The target is a GIY-YIG domain-containing protein from unclassified Candidatus Saccharibacteria, possibly just one domain of it.

Target sequence: MSLKAYFTSDQFYDMDGPHTSVEPLLKKSGVYLITTRHQDNTHKVIDVGESHNVHERVSSHDRSQEWQKHIADTLYVSTLYCNEQTRMIIEQQLRMFHKPPVGVR

Starting minibinder: QPEIPLVRSFDGGRGLEYTLTFRPDGTVRLEKVRRNRNLPPGYVYQAINRSIYSAAELRAALPDNPRVRALAREMLAELEAQ

Predicted structure:
Amino acid sequence: MSLKAYFTSDQFYDMDGPHTSVEPLLKKSGVYLITTRHQDNTHKVIDVGESHNVHERVSSHDRSQEWQKHIADTLYVSTLYCNEQTRMIIEQQLRMFHKPPVGVR
Amino acid sequence: QPEIPLVRSFDGGRGLEYTLTFRPDGTVRLEKVRRNRNLPPGYVYQAINRSIYSAAELRAALPDNPRVRALAREMLAELEAQ
Repeated sequence: MSLKAYFTSDQFYDMDGPHTSVEPLLKKSGVYLITTRHQDNTHKVIDVGESHNVHERVSSHDRSQEWQKHIADTLYVSTLYCNEQTRMIIEQQLRMFHKPPVGVR
Repeated sequence: QPEIPLVRSFDGGRGLEYTLTFRPDGTVRLEKVRRNRNLPPGYVYQAINRSIYSAAELRAALPDNPRVRALAREMLAELEAQ
């Protein structure tokens, strides 16, 4: 399964997921998207982040309470693994477009 | 093979969008997604219906939809130019 994460009106990244647990996540460099599902297979974007180790970052508890404030059905995580330069560009593009309610900075 | 997934799509009509994704692991996904053209920033689509091919399978036995075939050929040429 995948999420289509737009970063302009007509351009998007293909993100792997959505996952309801951290077990499928890899200990690799990349971007992650925290979402909650609404009707019609549409997801609200809660947070966008990047890390050299996506599994470790999402497993940490430092933002999970903030994520939970925005749940409709449950939390999902989706990922796009890529090198350091690329993950910073993608994370910025997605944050600027979606303006998620969590992790502003 | 691309560093991140290479994605292209087209409007298949009747609210459907056809998407081809060439993934770094060498697989290619053909997905049909119910498109919401008015989906605002802050929302994303989940794609759930898919066929999975290798690039070799696409070259040898293209899908029977002519627009899918044309797009696949363009994307394969784009990847070979990298």

All structures and binding changes here are computed predictions, not measurements.

## Ile4Leu/Val44Phe

Due to Ile4Leu/Val44Phe, the predicted interaction is severely undermined. The model cannot place this variant reliably, so the starting sequence remains the working design. There, the binder's loop residue Ile4 rests against target Tyr13 and Leu80, while Val44, in its fourth strand, nestles among target Leu3, Lys4, Ala5 and Val45 and forms a backbone hydrogen bond with His43. A phenyl ring may be too large for that space, though Leu4 could also contribute.

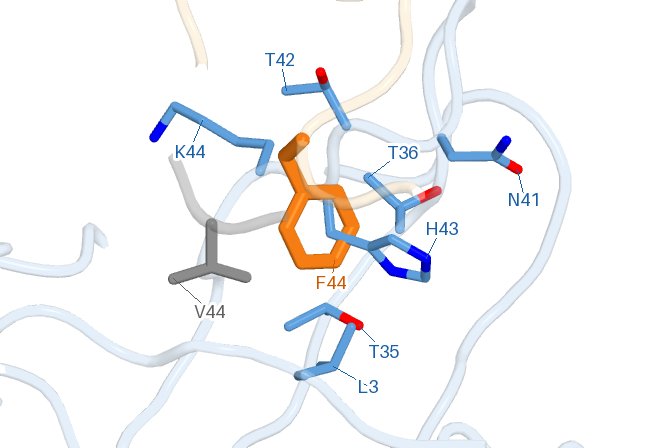
Val44Phe overlaid on the earlier pose near target Leu3, His43 and Lys44, with the old side chain gray, the new one orange and target residues blue. These views use one predicted model apiece and draw its polar contacts as dashes; a bond that most other predictions lack is treated as absent in the text.

## Glu3Asn/Tyr43Pro

The model suggests that Glu3Asn/Tyr43Pro leaves affinity for the target far lower than before. No dependable pose emerges, and both mutations are dropped. In the working design, Glu3 hydrogen-bonds to target Asn83, and Tyr43 lies against target Thr42 and Lys44. The shorter asparagine may not reach its partner, and proline, which lacks a backbone NH, could distort the start of the binder's fourth strand.

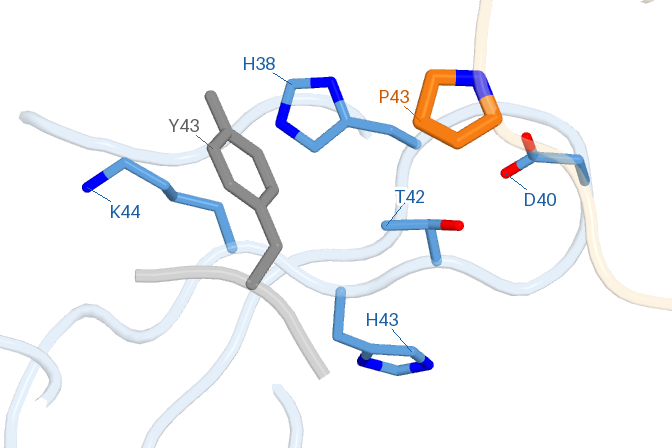
Tyr43Pro overlaid on the earlier pose, beside target Thr42, His43 and Lys44.

## Ser9Ala/Phe10Val

With Ser9Ala/Phe10Val, the binder is predicted to bind the target better. Both positions are in its first strand. Ser9 only grazes target Phe12, whereas Ala9 settles against it, plausibly because a methyl group suits the aromatic ring better than a hydroxyl. Position 10 has no lasting target contact as either residue, so its share is unclear. This variant becomes the working design.

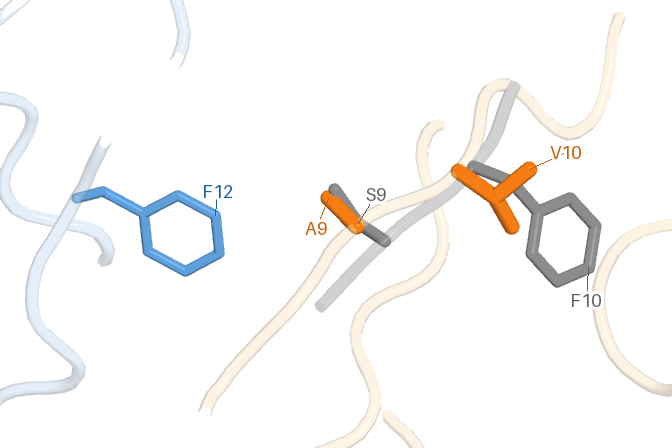
Ser9Ala/Phe10Val, shown with target Phe12.

## Glu31His/Gln46Val

Glu31His/Gln46Val weakens the modelled interaction. Glu31, in the binder's third strand, hydrogen-bonds to target Ser2 and forms a salt bridge with Lys4, while His31 makes no persistent contact. In the fourth strand, Val46 keeps the backbone bond to target Asn41 but lacks Gln46's hydrogen bond to His43. These polar losses probably outweigh any relief from removing Glu31's charge near target Asp14. Neither mutation is kept.

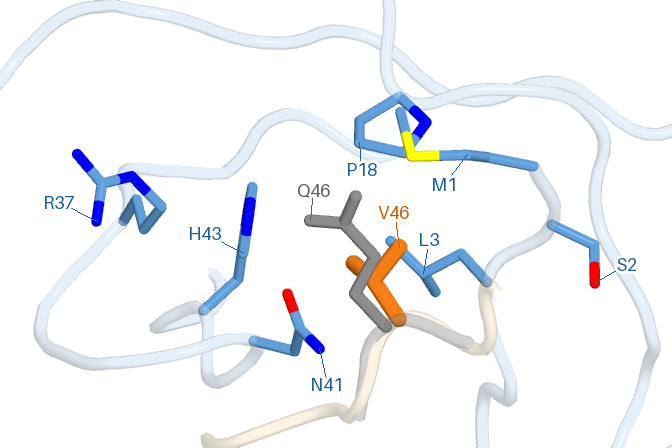
Gln46Val among target Leu3, Pro18, Asn41 and His43.

## Glu17Gln/Ile48Glu

The model suggests that Glu17Gln/Ile48Glu leaves affinity much higher than before. The contacts do little to explain this. Position 17, in the binder's second strand, hydrogen-bonds to target Tyr6 as either residue. Loop residue Ile48 brushes target Met1 and Asn41, and Glu48 only brushes Asn41. Glutamate may suit that lightly engaged spot better than a hydrophobic side chain, but the two effects cannot be separated. Both mutations join the working design.

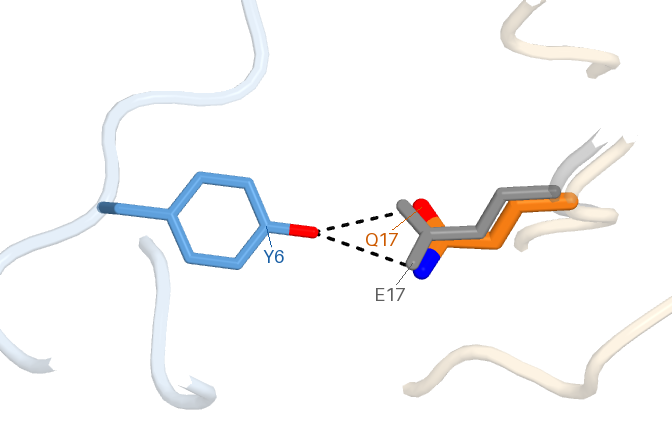
Glu17Gln next to target Tyr6.

## Gln17Glu/Gln46Glu

The Gln17Glu/Gln46Glu variant is expected to bind the target less well. The restored Glu17 still hydrogen-bonds to target Tyr6. Glu46 keeps its bonds to target Asn41 and His43 and adds a salt bridge with Arg37, but loses contact with Leu3. The cost may come from partly burying a charge or from reverting position 17; either way, a new salt bridge does not guarantee a gain. Both glutamines stay.

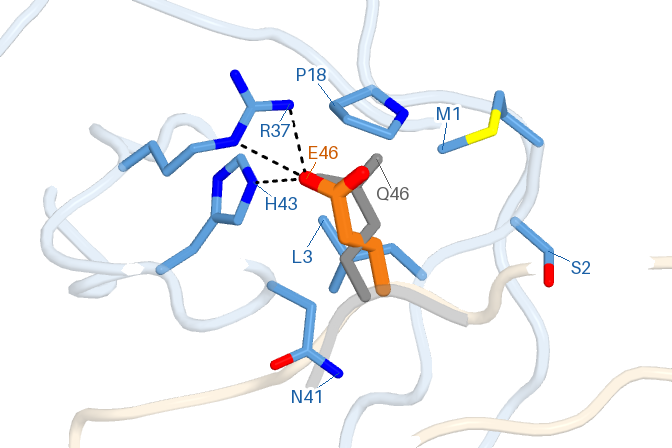
Gln46Glu with target Leu3, Arg37, Asn41 and His43.

## Arg23Tyr/Gln46Asp

Due to Arg23Tyr/Gln46Asp, the computed interaction deteriorates sharply. The variant has no trustworthy pose and is set aside. Arg23, in the binder's second strand, normally forms salt bridges with target Asp14 and Asp16, which neutral tyrosine cannot replace. Aspartate at 46 is shorter than glutamine and would put a charge near target Leu3 and Pro18. Either could account for the drop.

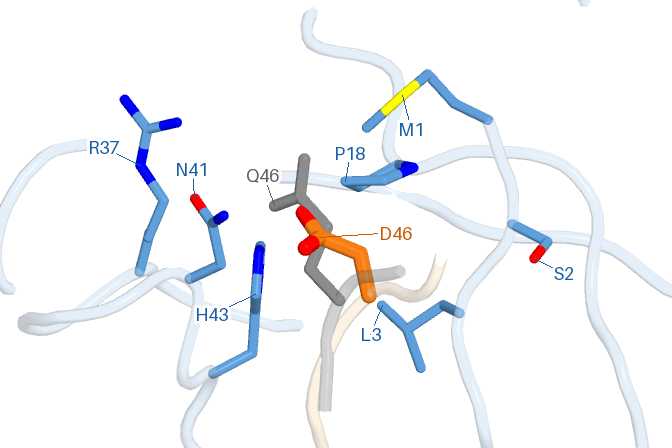
Gln46Asp near target Leu3, Pro18, Asn41 and His43.

## Tyr45Phe/Glu48Gln

According to the model, Tyr45Phe/Glu48Gln leaves affinity far lower than before. Like Tyr45, Phe45 in the binder's fourth strand forms a backbone hydrogen bond with target Lys4 and leans on Tyr6, and it now rests against Lys4 too. Gln48 makes fuller contact with target Asn41 than Glu48 does. These contacts do not explain the loss, although the missing hydroxyl or negative charge may matter. The working design is unchanged.

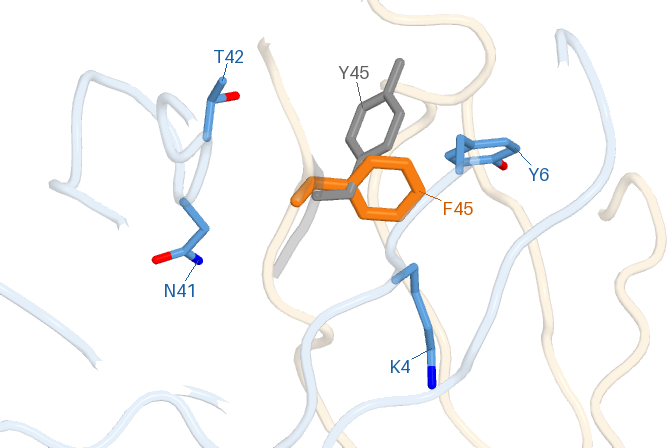
Tyr45Phe beside target Lys4, Tyr6 and Thr42.

## Val7Leu/Gln17Arg

For Val7Leu/Gln17Arg, the prediction is much poorer binding. No convincing pose is found, and the pair is discarded. Val7, in the binder's first strand, sits against target Phe12 and Asp14, where the longer leucine may fit badly. Arginine at 17 could disturb the hydrogen bond to target Tyr6 and bring positive charge close to target Lys4.

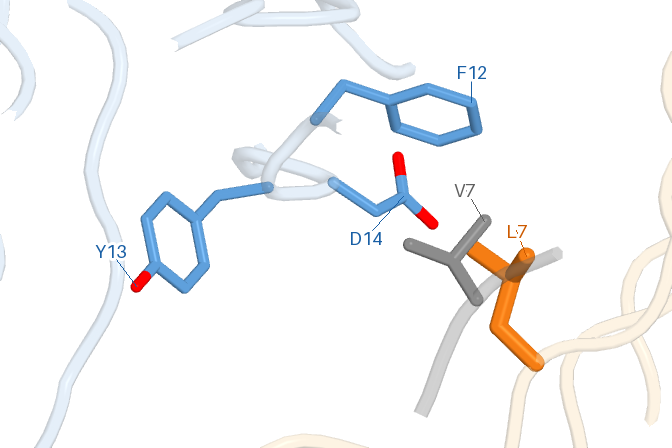
Val7Leu with target Phe12, Tyr13 and Asp14.

## Asn36Asp/Leu39Lys

Due to Asn36Asp/Leu39Lys, the predicted interaction is reinforced. Both residues lie in the loop before the binder's fourth strand. Position 36 stays clear of the target, and Lys39 touches target Thr42 as Leu39 does. The gains are in neighboring binder residues: Arg35 now meets target Tyr6 and hydrogen-bonds to the backbone of target Ser9, and Arg37 forms a salt bridge with target Asp10. The mutations may therefore help by repositioning the loop, even though binder Arg23 loses its bridge to target Asp16. Both are carried forward.

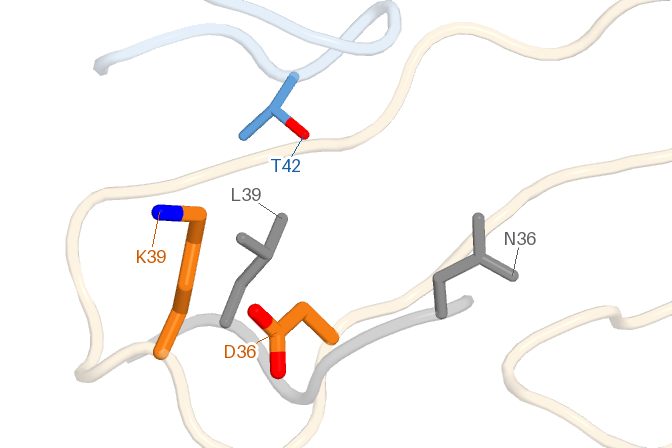
Asn36Asp/Leu39Lys, shown with target Thr42.

## Lys39Arg/Gly42Ala

The model suggests that Lys39Arg/Gly42Ala lowers affinity. Binder Gly42, just before the fourth strand, uses its backbone to hydrogen-bond with target Val45 and His98. Ala42 loses those bonds and touches target Thr42 instead, perhaps because its methyl group prevents so close an approach. Arg39 trades Thr42 for a salt bridge with target Asp40, but binder Asp36 comes near that same negative charge, and binder Arg35 lets go of target Tyr6 and Ser9. The variant is not adopted.

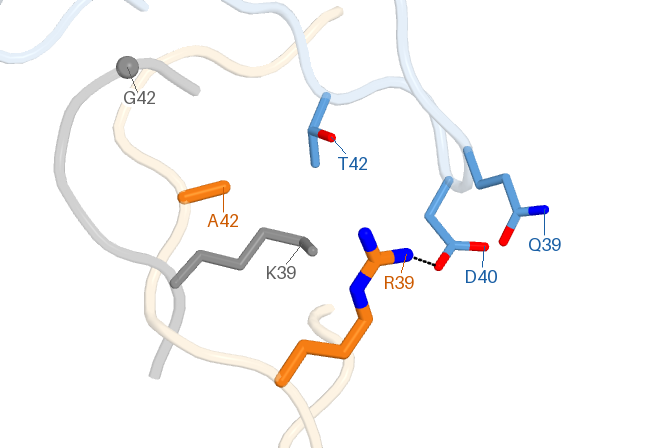
Lys39Arg/Gly42Ala near target Gln39, Asp40 and Thr42, with the old binder overlaid on the new pose.

## Arg35Thr/Ala47Val

With Arg35Thr/Ala47Val, modelled binding is far worse. Threonine, in the binder's third strand, appears too short to keep Arg35's contacts with target Tyr6 and Ser9. Loop residue Val47 retains Ala47's backbone bond to target Ser2 and adds contact with Lys4. Elsewhere, binder Ile4, Val7 and Ala9 lose contacts along target Phe12 to Asp14, suggesting that the binder shifts. Arg35 and Ala47 stay.

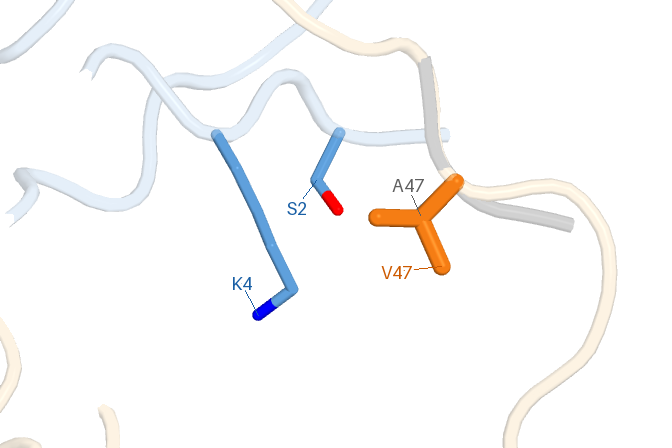
Ala47Val beside target Ser2 and Lys4.

## Glu31Trp/Tyr43Asp

Glu31Trp/Tyr43Asp badly undermines the predicted interaction. The binder's placement becomes uncertain, so the working design stands. Bulky, neutral tryptophan cannot reproduce Glu31's salt bridge to target Lys4 and would probably lose the bond to Ser2, as histidine does. Aspartate at 43 removes the ring that lies against target Thr42 and Lys44.

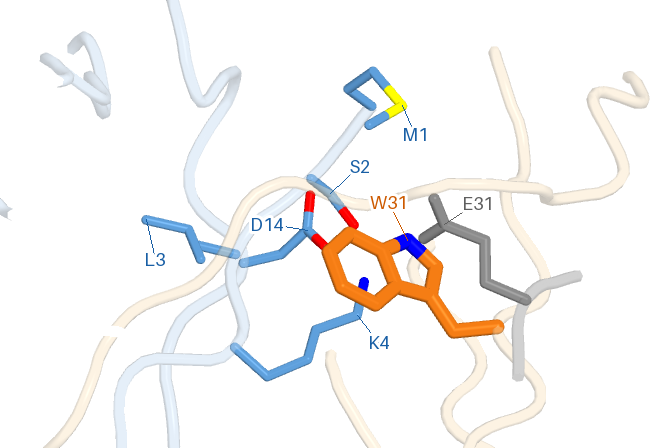
Glu31Trp overlaid on the earlier pose, near target Ser2, Lys4 and Asp14.

## Lys39Pro/Gly42Ser

In the model, Lys39Pro/Gly42Ser leaves affinity greatly reduced. There is no reliable pose, and neither mutation is retained. Proline replaces the lysine that touches target Thr42 and restricts the binder's loop. Serine, like alanine, adds a side chain where Gly42's backbone approaches target Val45 and His98, and may obstruct those hydrogen bonds.

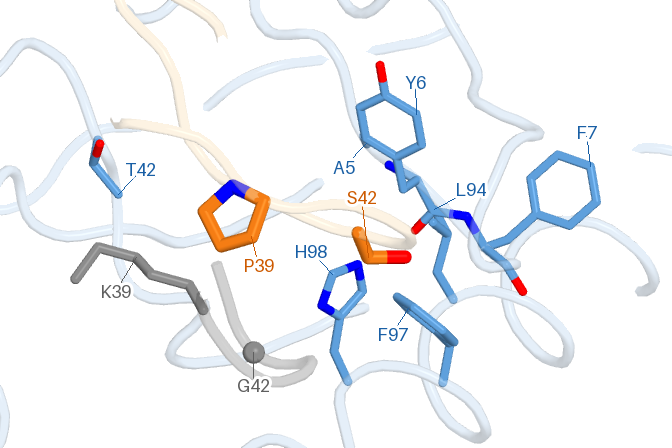
Lys39Pro/Gly42Ser overlaid on the earlier pose, with target Thr42, Phe97 and His98.

## Val7Tyr/Thr21Leu

The Val7Tyr/Thr21Leu variant is predicted to bind far more weakly. Tyr7 still meets target Phe12 and Asp14, but both it and binder Ile4 lose touch with target Tyr13. In the binder's second strand, Thr21 rests against target Asp14, while Leu21 scarcely contacts it. Both replacements give up a compact, β-branched residue for a larger one, which may hold the sheet away from this patch. The pair is dropped.

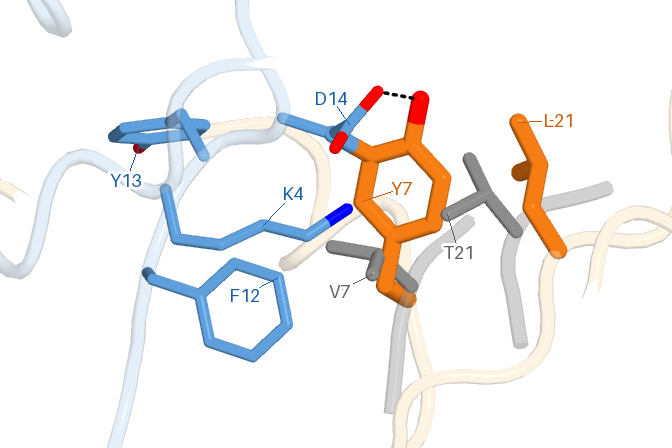
Val7Tyr/Thr21Leu facing target Lys4, Phe12, Tyr13 and Asp14.

## Gly42Ala/Ala47Leu

Due to Gly42Ala/Ala47Leu, the computed interaction is drastically weakened. The model finds no credible pose, and the working design stays as it is. Both mutations enlarge small residues flanking the binder's fourth strand, whose backbones bond to the target: Gly42 to Val45 and His98, and Ala47 to Ser2. Crowding at either end is a plausible cause.

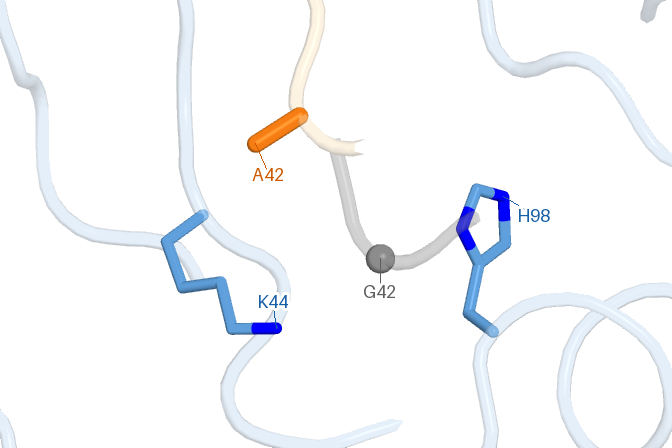
Gly42Ala overlaid on the earlier pose, near target Lys44 and His98.

## Lys39Gln/Gln46Tyr

The model suggests that Lys39Gln/Gln46Tyr leaves affinity much lower than before. Gln39 only skims target Thr42. Tyr46 keeps the backbone bond to target Asn41 and contacts with Leu3 and Pro18, but loses the hydrogen bond to His43. Binder Val7, Ala9 and Thr19 also lose contacts, so the ring may be nudging the sheet out of place. Neither mutation is kept.

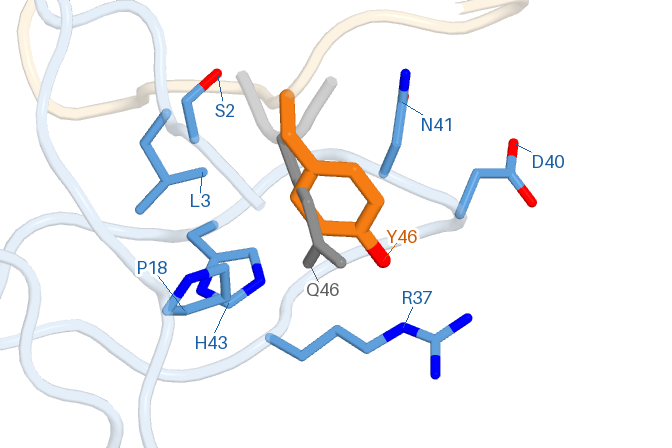
Gln46Tyr among target Leu3, Pro18, Asn41 and His43.

## What the target wants

The best design overall carries Ser9Ala/Phe10Val/Glu17Gln/Asn36Asp/Leu39Lys/Ile48Glu. It has a confidently modelled interface and is predicted to bind far better than the starting design.

Final sequence: QPEIPLVRAVDGGRGLQYTLTFRPDGTVRLEKVRRDRNKPPGYVYQAENRSIYSAAELRAALPDNPRVRALAREMLAELEAQ

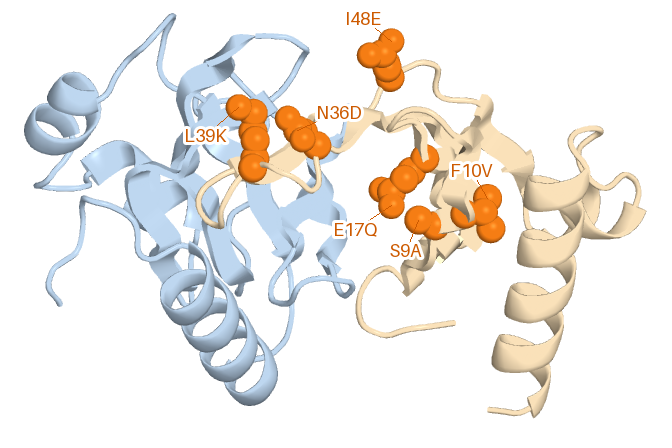
The final complex, with the target pale blue, the binder pale orange and side chains that differ from the start as orange spheres.

Because mutations come in pairs, preferences at single positions are inferences. The predictions favor keeping binder residues 42 to 47 intact, with their backbone bonds to target Ser2, Lys4, Asn41, His43 and Val45. That means glycine at 42, tyrosines at 43 and 45, a compact valine at 44, a glutamine at 46 that reaches target His43, and a small alanine at 47.

Against target Phe12 to Asp14, they favor modest side chains: binder Ile4, Val7, Ala9 and Thr21. Around these, the favored polar pairings are binder Glu3 with target Asn83, Gln17 with Tyr6, Arg23 with Asp14, Glu31 with Ser2 and Lys4, Arg35 with the Ser9 backbone, and Arg37 with Asp10. Binder Asp36, Lys39 and Glu48 accompany predicted gains despite little or no direct contact.

The predictions argue against adding bulk at binder positions 7, 21, 42, 44 and 47, placing proline at 39 or 43, and giving up the charges at 23, 31 and 35. They also argue against judging a mutation by one new contact, since variants that gain a salt bridge can still be predicted to bind worse.